Residue changes in a 63-residue minibinder against a bacterial glycosyltransferase 2-like domain

The target is a glycosyltransferase 2-like domain-containing protein from Bacteria, and the sequence shown may be one domain of it. Enzymes of this broad family transfer sugars from activated donors to acceptor molecules. The structures described here and the verdicts on binding are both computed predictions, and no experiment stands behind either.

Target sequence: MTDTTFSPGRPTLTKLSRQVPYFETPLWLGRTHSYCVVIPVINEGERIVSLLARMAALSIYQLADIIIVDGGSSDGSLAHDMLMVTGVRGLLVKTSPGKLSAQLRCAYAFALDQGYEGIVTIDGNDKDDPKAIPHFIEALQQGVDFVQASRFLAGGVAENTPKSRDIAIRFIHAPMLSLASGFDWTDTTQGFRAYSRKMLLDPRIALFRDVFMTYELLAYLSYRAPRLRYRCLELPTVRRYPQGDVPTKISGVKGNLAVLAVLVRACCGGYDPK

Starting binder sequence: MSRQERILERIFDGLKEMFGDDDDFDDLSKEILQEFKRVLKKYFPDLFDEEFERRFERFLRRR

Computed backbone of the complex, before any changes:
Amino acid sequence: MTDTTFSPGRPTLTKLSRQVPYFETPLWLGRTHSYCVVIPVINEGERIVSLLARMAALSIYQLADIIIVDGGSSDGSLAHDMLMVTGVRGLLVKTSPGKLSAQLRCAYAFALDQGYEGIVTIDGNDKDDPKAIPHFIEALQQGVDFVQASRFLAGGVAENTPKSRDIAIRFIHAPMLSLASGFDWTDTTQGFRAYSRKMLLDPRIALFRDVFMTYELLAYLSYRAPRLRYRCLELPTVRRYPQGDVPTKISGVKGNLAVLAVLVRACCGGYDPK
Amino acid sequence: MSRQERILERIFDGLKEMFGDDDDFDDLSKEILQEFKRVLKKYFPDLFDEEFERRFERFLRRR
């Protein structure tokens, strides 16, 4: 019987000093592949159902185990029957405070404990094309430690990206992280990425810290991994915003300042472990 | 204009676009933007001269 709750109660030596948010595991069918796809979700509605249907049509389940990390959805979008039909092997539900970075720390701790050799992460909002997932897995198999999806790389497609976000990514966020990290990034805010087990377990990365609650982890890893000389790669991908859909999470002045503050702290080494 | 100068100017223009012109920055916002200025100065030491410094400070004052 799989454990329905993961809690840091009595850690093993390999789990000592890890700060992992509390989460439950209402579904876990066991590991069947060397790689997994982690999908962070909160109230994605039909978007997560559509994404999982597309992944099933692409037979992604033949290449990787699909694990959803839920931030506490209340919209019924993660119904058990839908998960089973689409080939999802795990559902984690975060029960502690925090947003994306907290969800990812739950999922990454779980996946590493299961022995996965690498993890692909794709957002549950159905804006990214899962057709690229096999290429991310291939890159991990070839020894790449950090694969970043890029809509701005040659061969990539950015459809209906809001103008302010396009400017922020292309002229501020990616250039600053490129300068600070020493790797030429073109897209640093898209959560469609892959990481090696080796990198995620490195104590010089120190992934499992409670400073990573919201969006800090994405910026931090884009800074830290190249500086530690991990193999990094961008792959061209498709990201499509529905016409007329306007993201509101980071469009205000306060949202822009929060993103900038995280970026500055990362580029100054402010998230580096002591 | 050199390639590096073009990049720095694009970053500064992007910053101005993100924050607009309408409201004064509060103390926390100014603190964050001063840290950002310091990072730019670190990575563009030859181009971040007195003239660029004055332009950045005018942006911070917004008036």

The site is a largely nonpolar surface built from target helices. In the starting model, helix 1 of the binder lies against target residues Ile167, Ala168, Phe171, Ile172, Pro175 and Met176, and also reaches Val253, Asn256, Leu257 and Leu260. Helix 2 of the binder covers Leu257, Leu260, Ala261 and Val264, along with Met176, Leu179 and Ala180. Each mutant below is compared with the reference, meaning the best design so far, which at first is the starting binder.

1. The first mutant is Met18Ser/Phe44Val. In the reference, binder Met18 on helix 1 sits against target Ala168, Ile172 and Asn256, while binder Phe44, in the loop after helix 2, covers target Leu179. Compared with the reference, the mutant is predicted to reduce affinity for the target by a large margin. The model offers no reliable placement, so no new contacts can be read. Both changes remove nonpolar bulk, which probably matters, but their shares cannot be separated. The reference is unchanged.

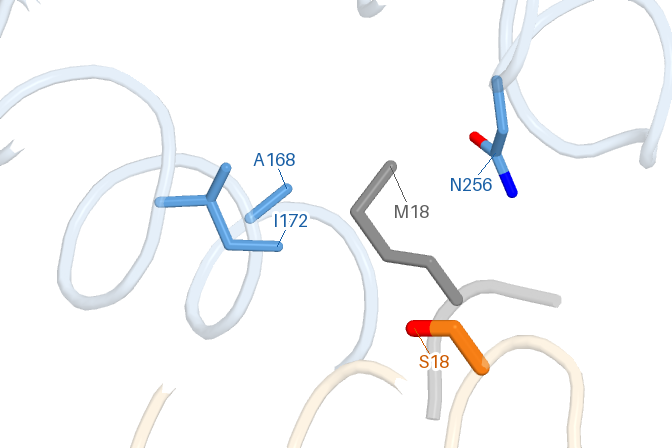
Met18Ser on the binder, laid onto the earlier design's pose, with the old side chain in gray, the new one in orange and target residues Ala168, Ile172 and Asn256 in blue. Dashes in these pictures mark polar contacts in a single prediction; the text counts only contacts that most of the models share.

2. The next mutant is Ser29Lys/Phe36Asp, both on helix 2. Binder Ser29 touches target Leu257, and binder Phe36 fills a space among target Ile172, Met176, Leu260 and Val264. Relative to the reference, the mutant seems, in the model, to disfavor complex formation strongly. Its pose is again unreliable. A likely reason is that Asp36 would set a negative charge among nonpolar target side chains, though Ser29Lys may contribute. The reference stays as it was.

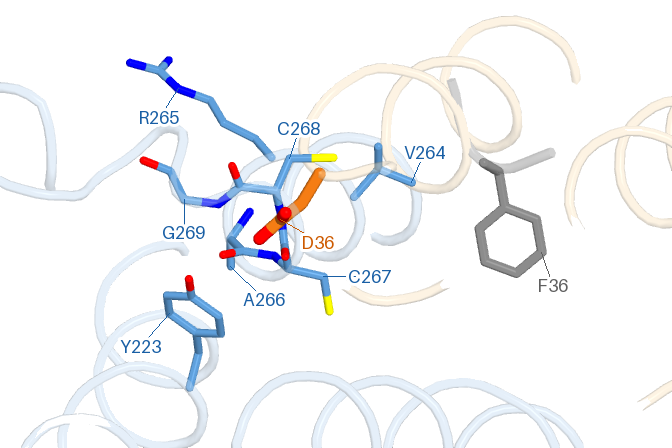
Phe36Asp on the binder, laid onto the earlier design's pose, near target residues Val264, Cys267 and Cys268.

3. This mutant is Ile11Val/Ser29Pro/Val39Thr. Binder Ile11 on helix 1 rests against target Pro175 and Met176; on helix 2, Ser29 meets target Leu257 and Val39 meets target Met176. With these three changes, predicted binding weakens plainly, though the drop is smaller than in the two mutants above. No trustworthy pose shows what replaces the old contacts. Proline fits poorly within most helices, which may be part of the cause, but the three changes are not resolved. The reference is kept.

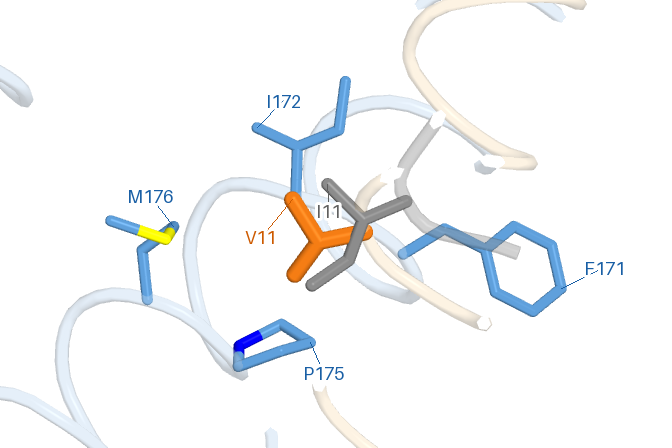
Ile11Val on the binder, beside target residues Phe171, Ile172, Pro175 and Met176.

4. Here the mutant is Met18Leu/Asp24Phe/Ile32Phe. Binder Met18 contacts target Ala168, Ile172 and Asn256; Asp24, in the loop between helices 1 and 2, has no lasting target contact; Ile32 on helix 2 lies on target Leu260 and Ala261. The predicted interface of the mutant is likely far better than that of the reference. Leu18 now meets Ser164, Ile167, Ala168 and Ile172, Phe24 covers Lys249 and Ile250, and Phe32 spans Leu257, Leu260, Ala261 and Val264. The added nonpolar surface probably helps, but no single change can claim the gain. All three carry forward into the new reference.

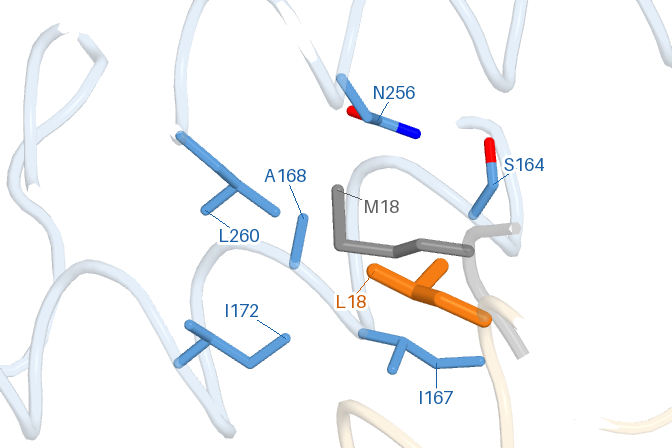
Met18Leu on the binder, with target residues Ser164, Ile167, Ala168, Ile172, Asn256 and Leu260.

5. The mutant is Asp13Leu/Glu17Met, both on helix 1. Binder Asp13 lies against target Phe171, and binder Glu17 against target Ile167. Given these changes, the mutant is expected to surpass the reference in binding the target, by a clear margin. Leu13 keeps the Phe171 contact, while Met17 holds Ile167 and adds Phe171. Nonpolar side chains likely suit these neighbors better than acidic ones, although the pair is tested only together. Both changes join the reference.

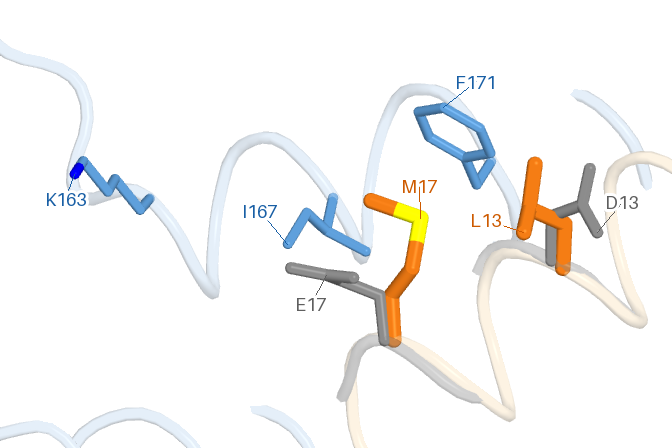
Asp13Leu and Glu17Met on the binder, near target residues Lys163, Ile167 and Phe171.

6. The single change is Arg3Lys, near the start of helix 1, where binder Arg3 forms a salt bridge with target Asp184. Compared with the reference, Arg3Lys is predicted to preserve affinity for the target. Lys3 makes the same salt bridge, so the retained positive charge plausibly accounts for the result. With no predicted gain, the reference keeps Arg3.

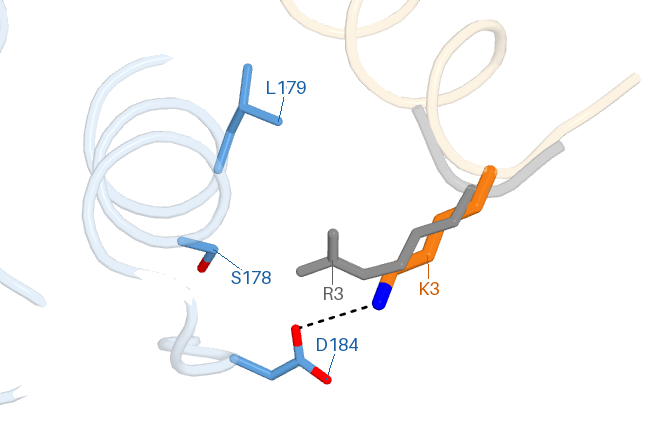
Arg3Lys on the binder, with target residues Ser178, Leu179 and Asp184.

7. This mutant is Met17Ser/Phe19Trp/Asp21Glu. Binder Met17 lies on target Ile167 and Phe171, binder Phe19 on target Leu257 and Leu260, and binder Asp21, in the loop after helix 1, pairs with target Lys249 in a salt bridge. Relative to the reference, the mutant seems, in the computed ranking, to disfavor complex formation strongly. No dependable pose is available. Ser17 gives up nonpolar surface, a probable cost, but the part played by Trp19 or Glu21 stays unknown. The reference does not change.

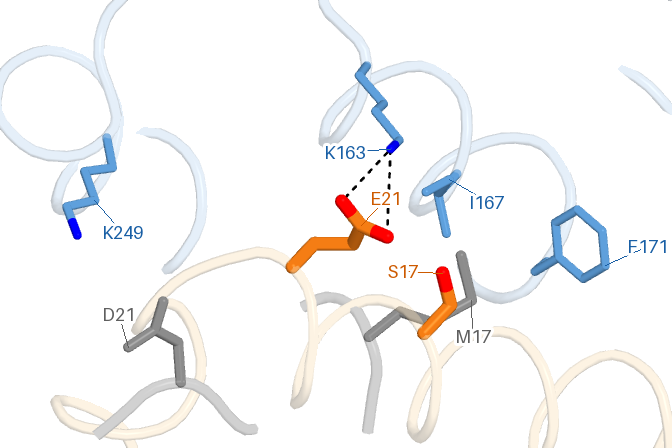
Met17Ser and Asp21Glu on the binder, near target residues Lys163, Ile167, Phe171 and Lys249.

8. The change is Ile7Lys on helix 1, where binder Ile7 rests on target Pro175. With Ile7Lys, predicted binding weakens sharply. Lys7 in fact gains contacts, touching target Ser178 and Leu179 and forming a salt bridge with Asp184. Elsewhere, the binder's Asp21 loses its salt bridge with target Lys249, and its Leu28 loses target Leu257. The new charge pair evidently does not make up for the change, perhaps because a charged side chain replaces a nonpolar one beside Pro175. The reference retains Ile7.

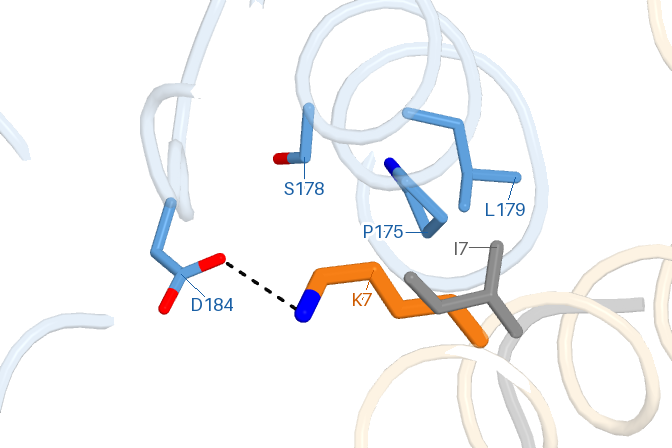
Ile7Lys on the binder, with target residues Pro175, Ser178, Leu179 and Asp184.

9. The mutant is Ile7Thr/Arg10Met/Leu15Val, all on helix 1. Binder Ile7 covers target Pro175, and binder Leu15 covers target Ile172. Binder Arg10 lies on target Phe171 and hydrogen-bonds to the backbone of target Arg170, despite the like charge of that residue's side chain. The predicted interface of the mutant is likely far worse than that of the reference. Its placement is too uncertain to read contacts from. Met10 cannot replace the hydrogen bond of Arg10, one possible factor among three changes. The reference stands.

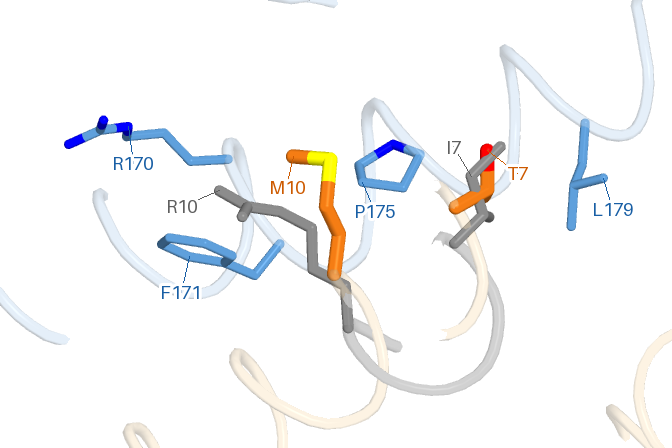
Ile7Thr and Arg10Met on the binder, near target residues Arg170, Phe171, Pro175 and Leu179.

10. Next comes Arg10Phe/Leu13Lys/Phe44Met. Binder Arg10 has the contacts just described, Leu13 lies on target Phe171, and Phe44 covers target Leu179. Given these changes, the mutant is expected to fall far short of the reference in binding the target. Phe10 and Lys13 still touch Phe171, and Met44 still touches Leu179, but the hydrogen bond to the backbone of Arg170 is gone. That loss may contribute, though the changes cannot be ranked. The reference is unaltered.

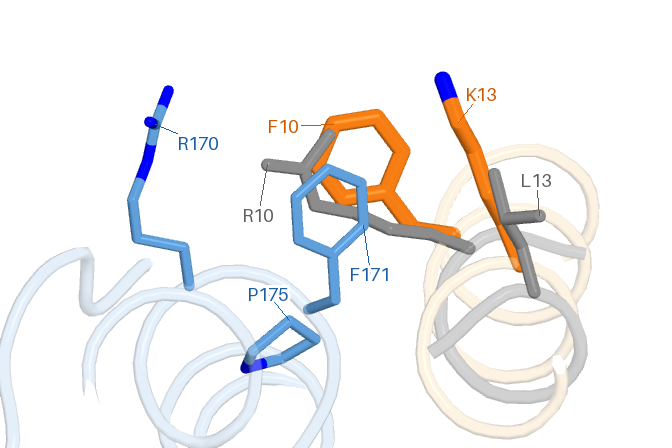
Arg10Phe and Leu13Lys on the binder, with target residues Arg170, Phe171 and Pro175.

11. The mutant is Ser29Phe/Phe44Pro. Binder Ser29 only grazes target Leu257, whereas binder Phe44 covers target Leu179. Compared with the reference, the mutant is predicted to reduce affinity for the target greatly. Phe29 finds no lasting contact, and Pro44 makes only a marginal one with Leu179. The salt bridge between binder Asp21 and target Lys249 is also lost. The smaller nonpolar surface of Pro44 is a likely factor, but Phe29 may share the blame. The reference remains in place.

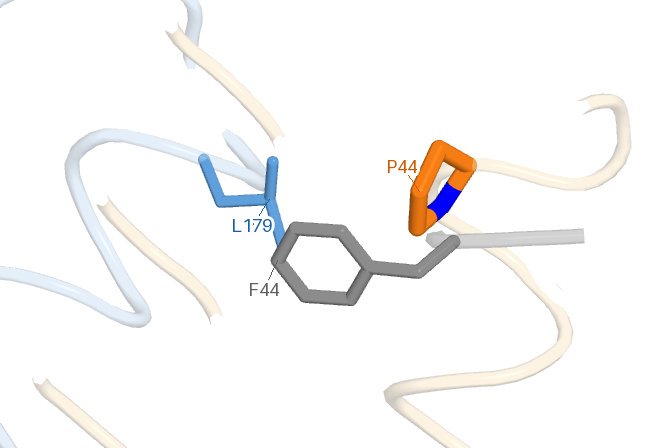
Phe44Pro on the binder, beside target residue Leu179.

12. The change is Tyr43Glu, near the end of helix 2. Binder Tyr43 touches target Met176, Leu179, Ala180 and Cys267, and hydrogen-bonds to the backbone of Cys267. Relative to the reference, Tyr43Glu seems to favor complex formation with the target, a clear predicted gain. Glu43 itself keeps only a contact with Cys268. Elsewhere, binder Arg10 gains Pro175, Val39 gains Val264 and Leu40 gains Met176. The contacts at position 43 do not explain the improvement. Glu43 enters the reference.

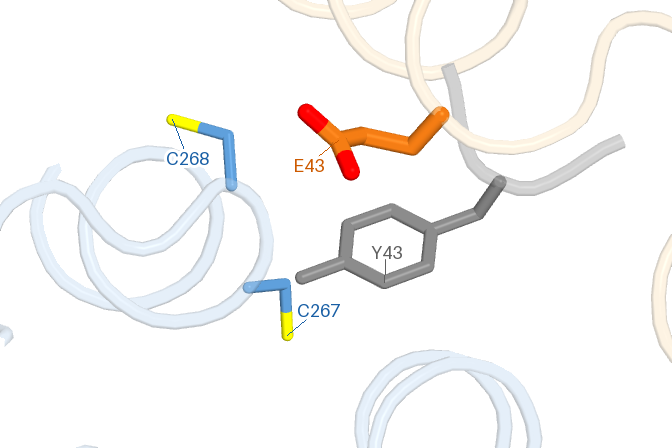
Tyr43Glu on the binder, with the old binder laid onto the new pose, near target residues Cys267 and Cys268.

13. Ile7Lys is tried again, now in the reference carrying Glu43, where binder Ile7 meets target Pro175 and Leu179. With Ile7Lys, predicted binding again weakens sharply. This time the pose is unreliable, so the salt bridge seen earlier cannot be confirmed. Loss of a nonpolar side chain remains a reasonable inference. The reference still has Ile7.

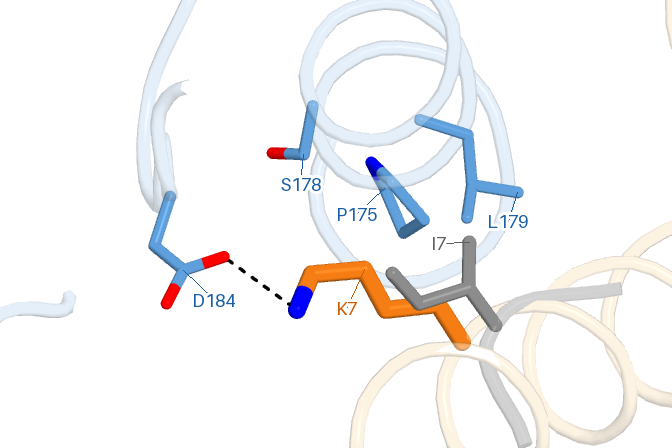
Ile7Lys on the binder in the later reference, with target residues Pro175, Ser178, Leu179 and Asp184.

14. The change is Phe19Tyr on helix 1, where binder Phe19 lies among target Val253, Leu257 and Leu260. The predicted interface of Phe19Tyr is likely far worse than that of the reference. Tyr19 keeps no lasting target contact, and binder Phe32 and Leu47 lose Val264 and Leu179, respectively. The added hydroxyl group is probably unwelcome in such nonpolar surroundings. Phe19 stays in the reference.

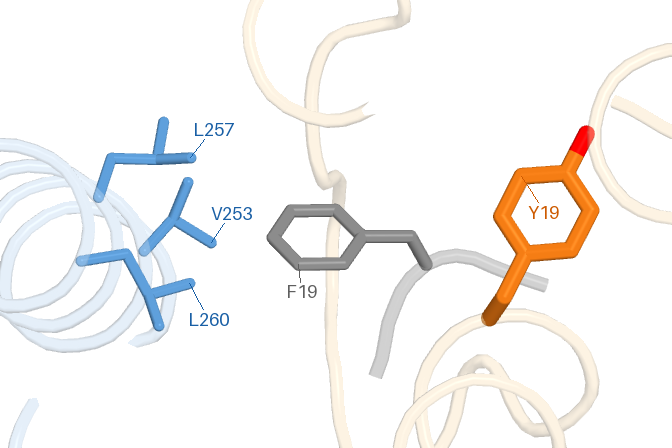
Phe19Tyr on the binder, near target residues Val253, Leu257 and Leu260.

15. The change is Arg3Ser, at the binder residue that forms a salt bridge with target Asp184. Given Arg3Ser, the mutant is expected to fall far short of the reference in binding the target. No reliable pose emerges. Serine has no charge with which to pair with Asp184, a likely reason that also fits the neutral result for Arg3Lys. The reference keeps Arg3.

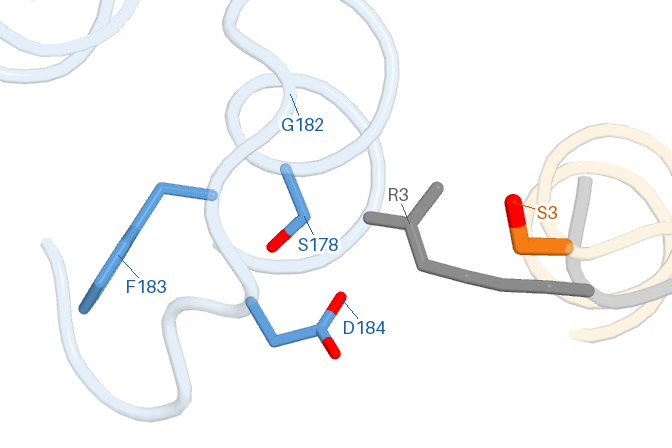
Arg3Ser on the binder, with target residues Ser178, Gly182, Phe183 and Asp184.

16. The change is Leu28Glu, at the start of helix 2, where binder Leu28 makes only slight contact with target Leu257. Compared with the reference, Leu28Glu is predicted to enhance affinity for the target by a clear margin. Glu28 forms a salt bridge with target Lys254 and still touches Leu257, while binder Asp26 gains its own salt bridge with Lys254. Opposite charges probably account for much of the benefit. Glu28 is carried forward.

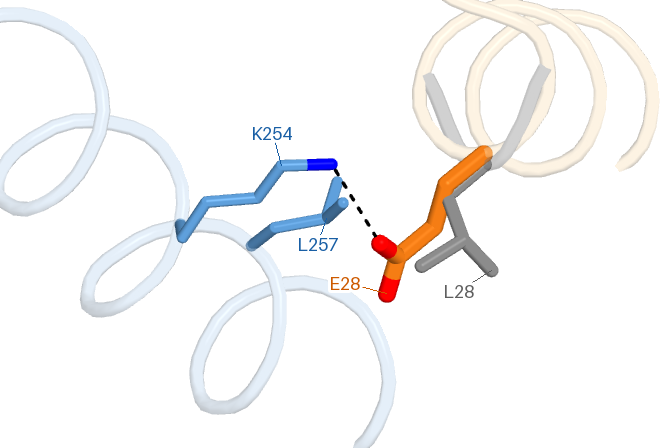
Leu28Glu on the binder, with target residues Lys254 and Leu257.

The best design overall is this last mutant, which combines Asp13Leu, Glu17Met, Met18Leu, Asp24Phe, Leu28Glu, Ile32Phe and Tyr43Glu. Its predicted gain over the starting binder is large.

Final binder sequence: MSRQERILERIFLGLKMLFGDDDFFDDESKEFLQEFKRVLKKEFPDLFDEEFERRFERFLRRR

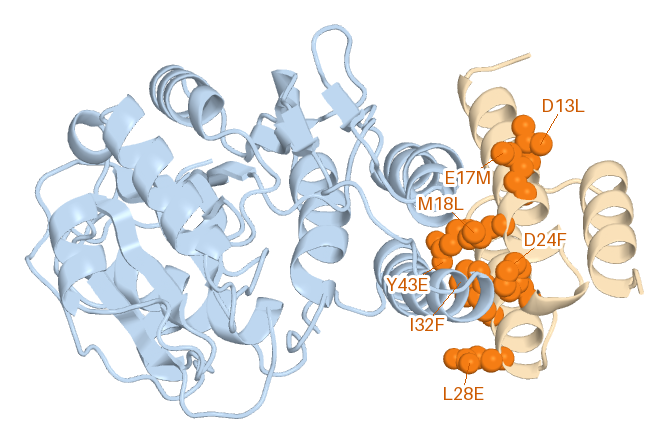
The whole final complex, with the target in pale blue, the binder in pale orange and the side chains that differ from the start as orange spheres.

Taken together, the predictions favor a binder with a nonpolar core and charges placed at its edges. On helix 1, Ile7 and Phe19 carry much of the interface: Lys7 fails twice and Tyr19 once, each as a lone change. Leucine at 13 and 18 and methionine at 17 suit the surface around target Ile167, Phe171 and Ile172, although the evidence comes from combined changes. On helix 2, phenylalanine at 32 and 36 faces target Leu260 and Val264, and Phe24 covers Lys249 and Ile250, with the same caution. Phe44 over target Leu179 also appears worth keeping, since valine, methionine and proline there all occur in weaker mutants, though never alone.

Charge is favored where it meets its opposite. Position 3 wants a positive side chain for target Asp184, and position 28 an acidic one for target Lys254. Arg10 is best left in place, as both of its replacements appear in much weaker mutants, again alongside other changes. Glu43 is favored for reasons the contacts leave open. What the predictions advise against is polar or charged groups against the nonpolar helices, and the loss of the charge facing Asp184. A new salt bridge is no guarantee either, as Lys7 shows.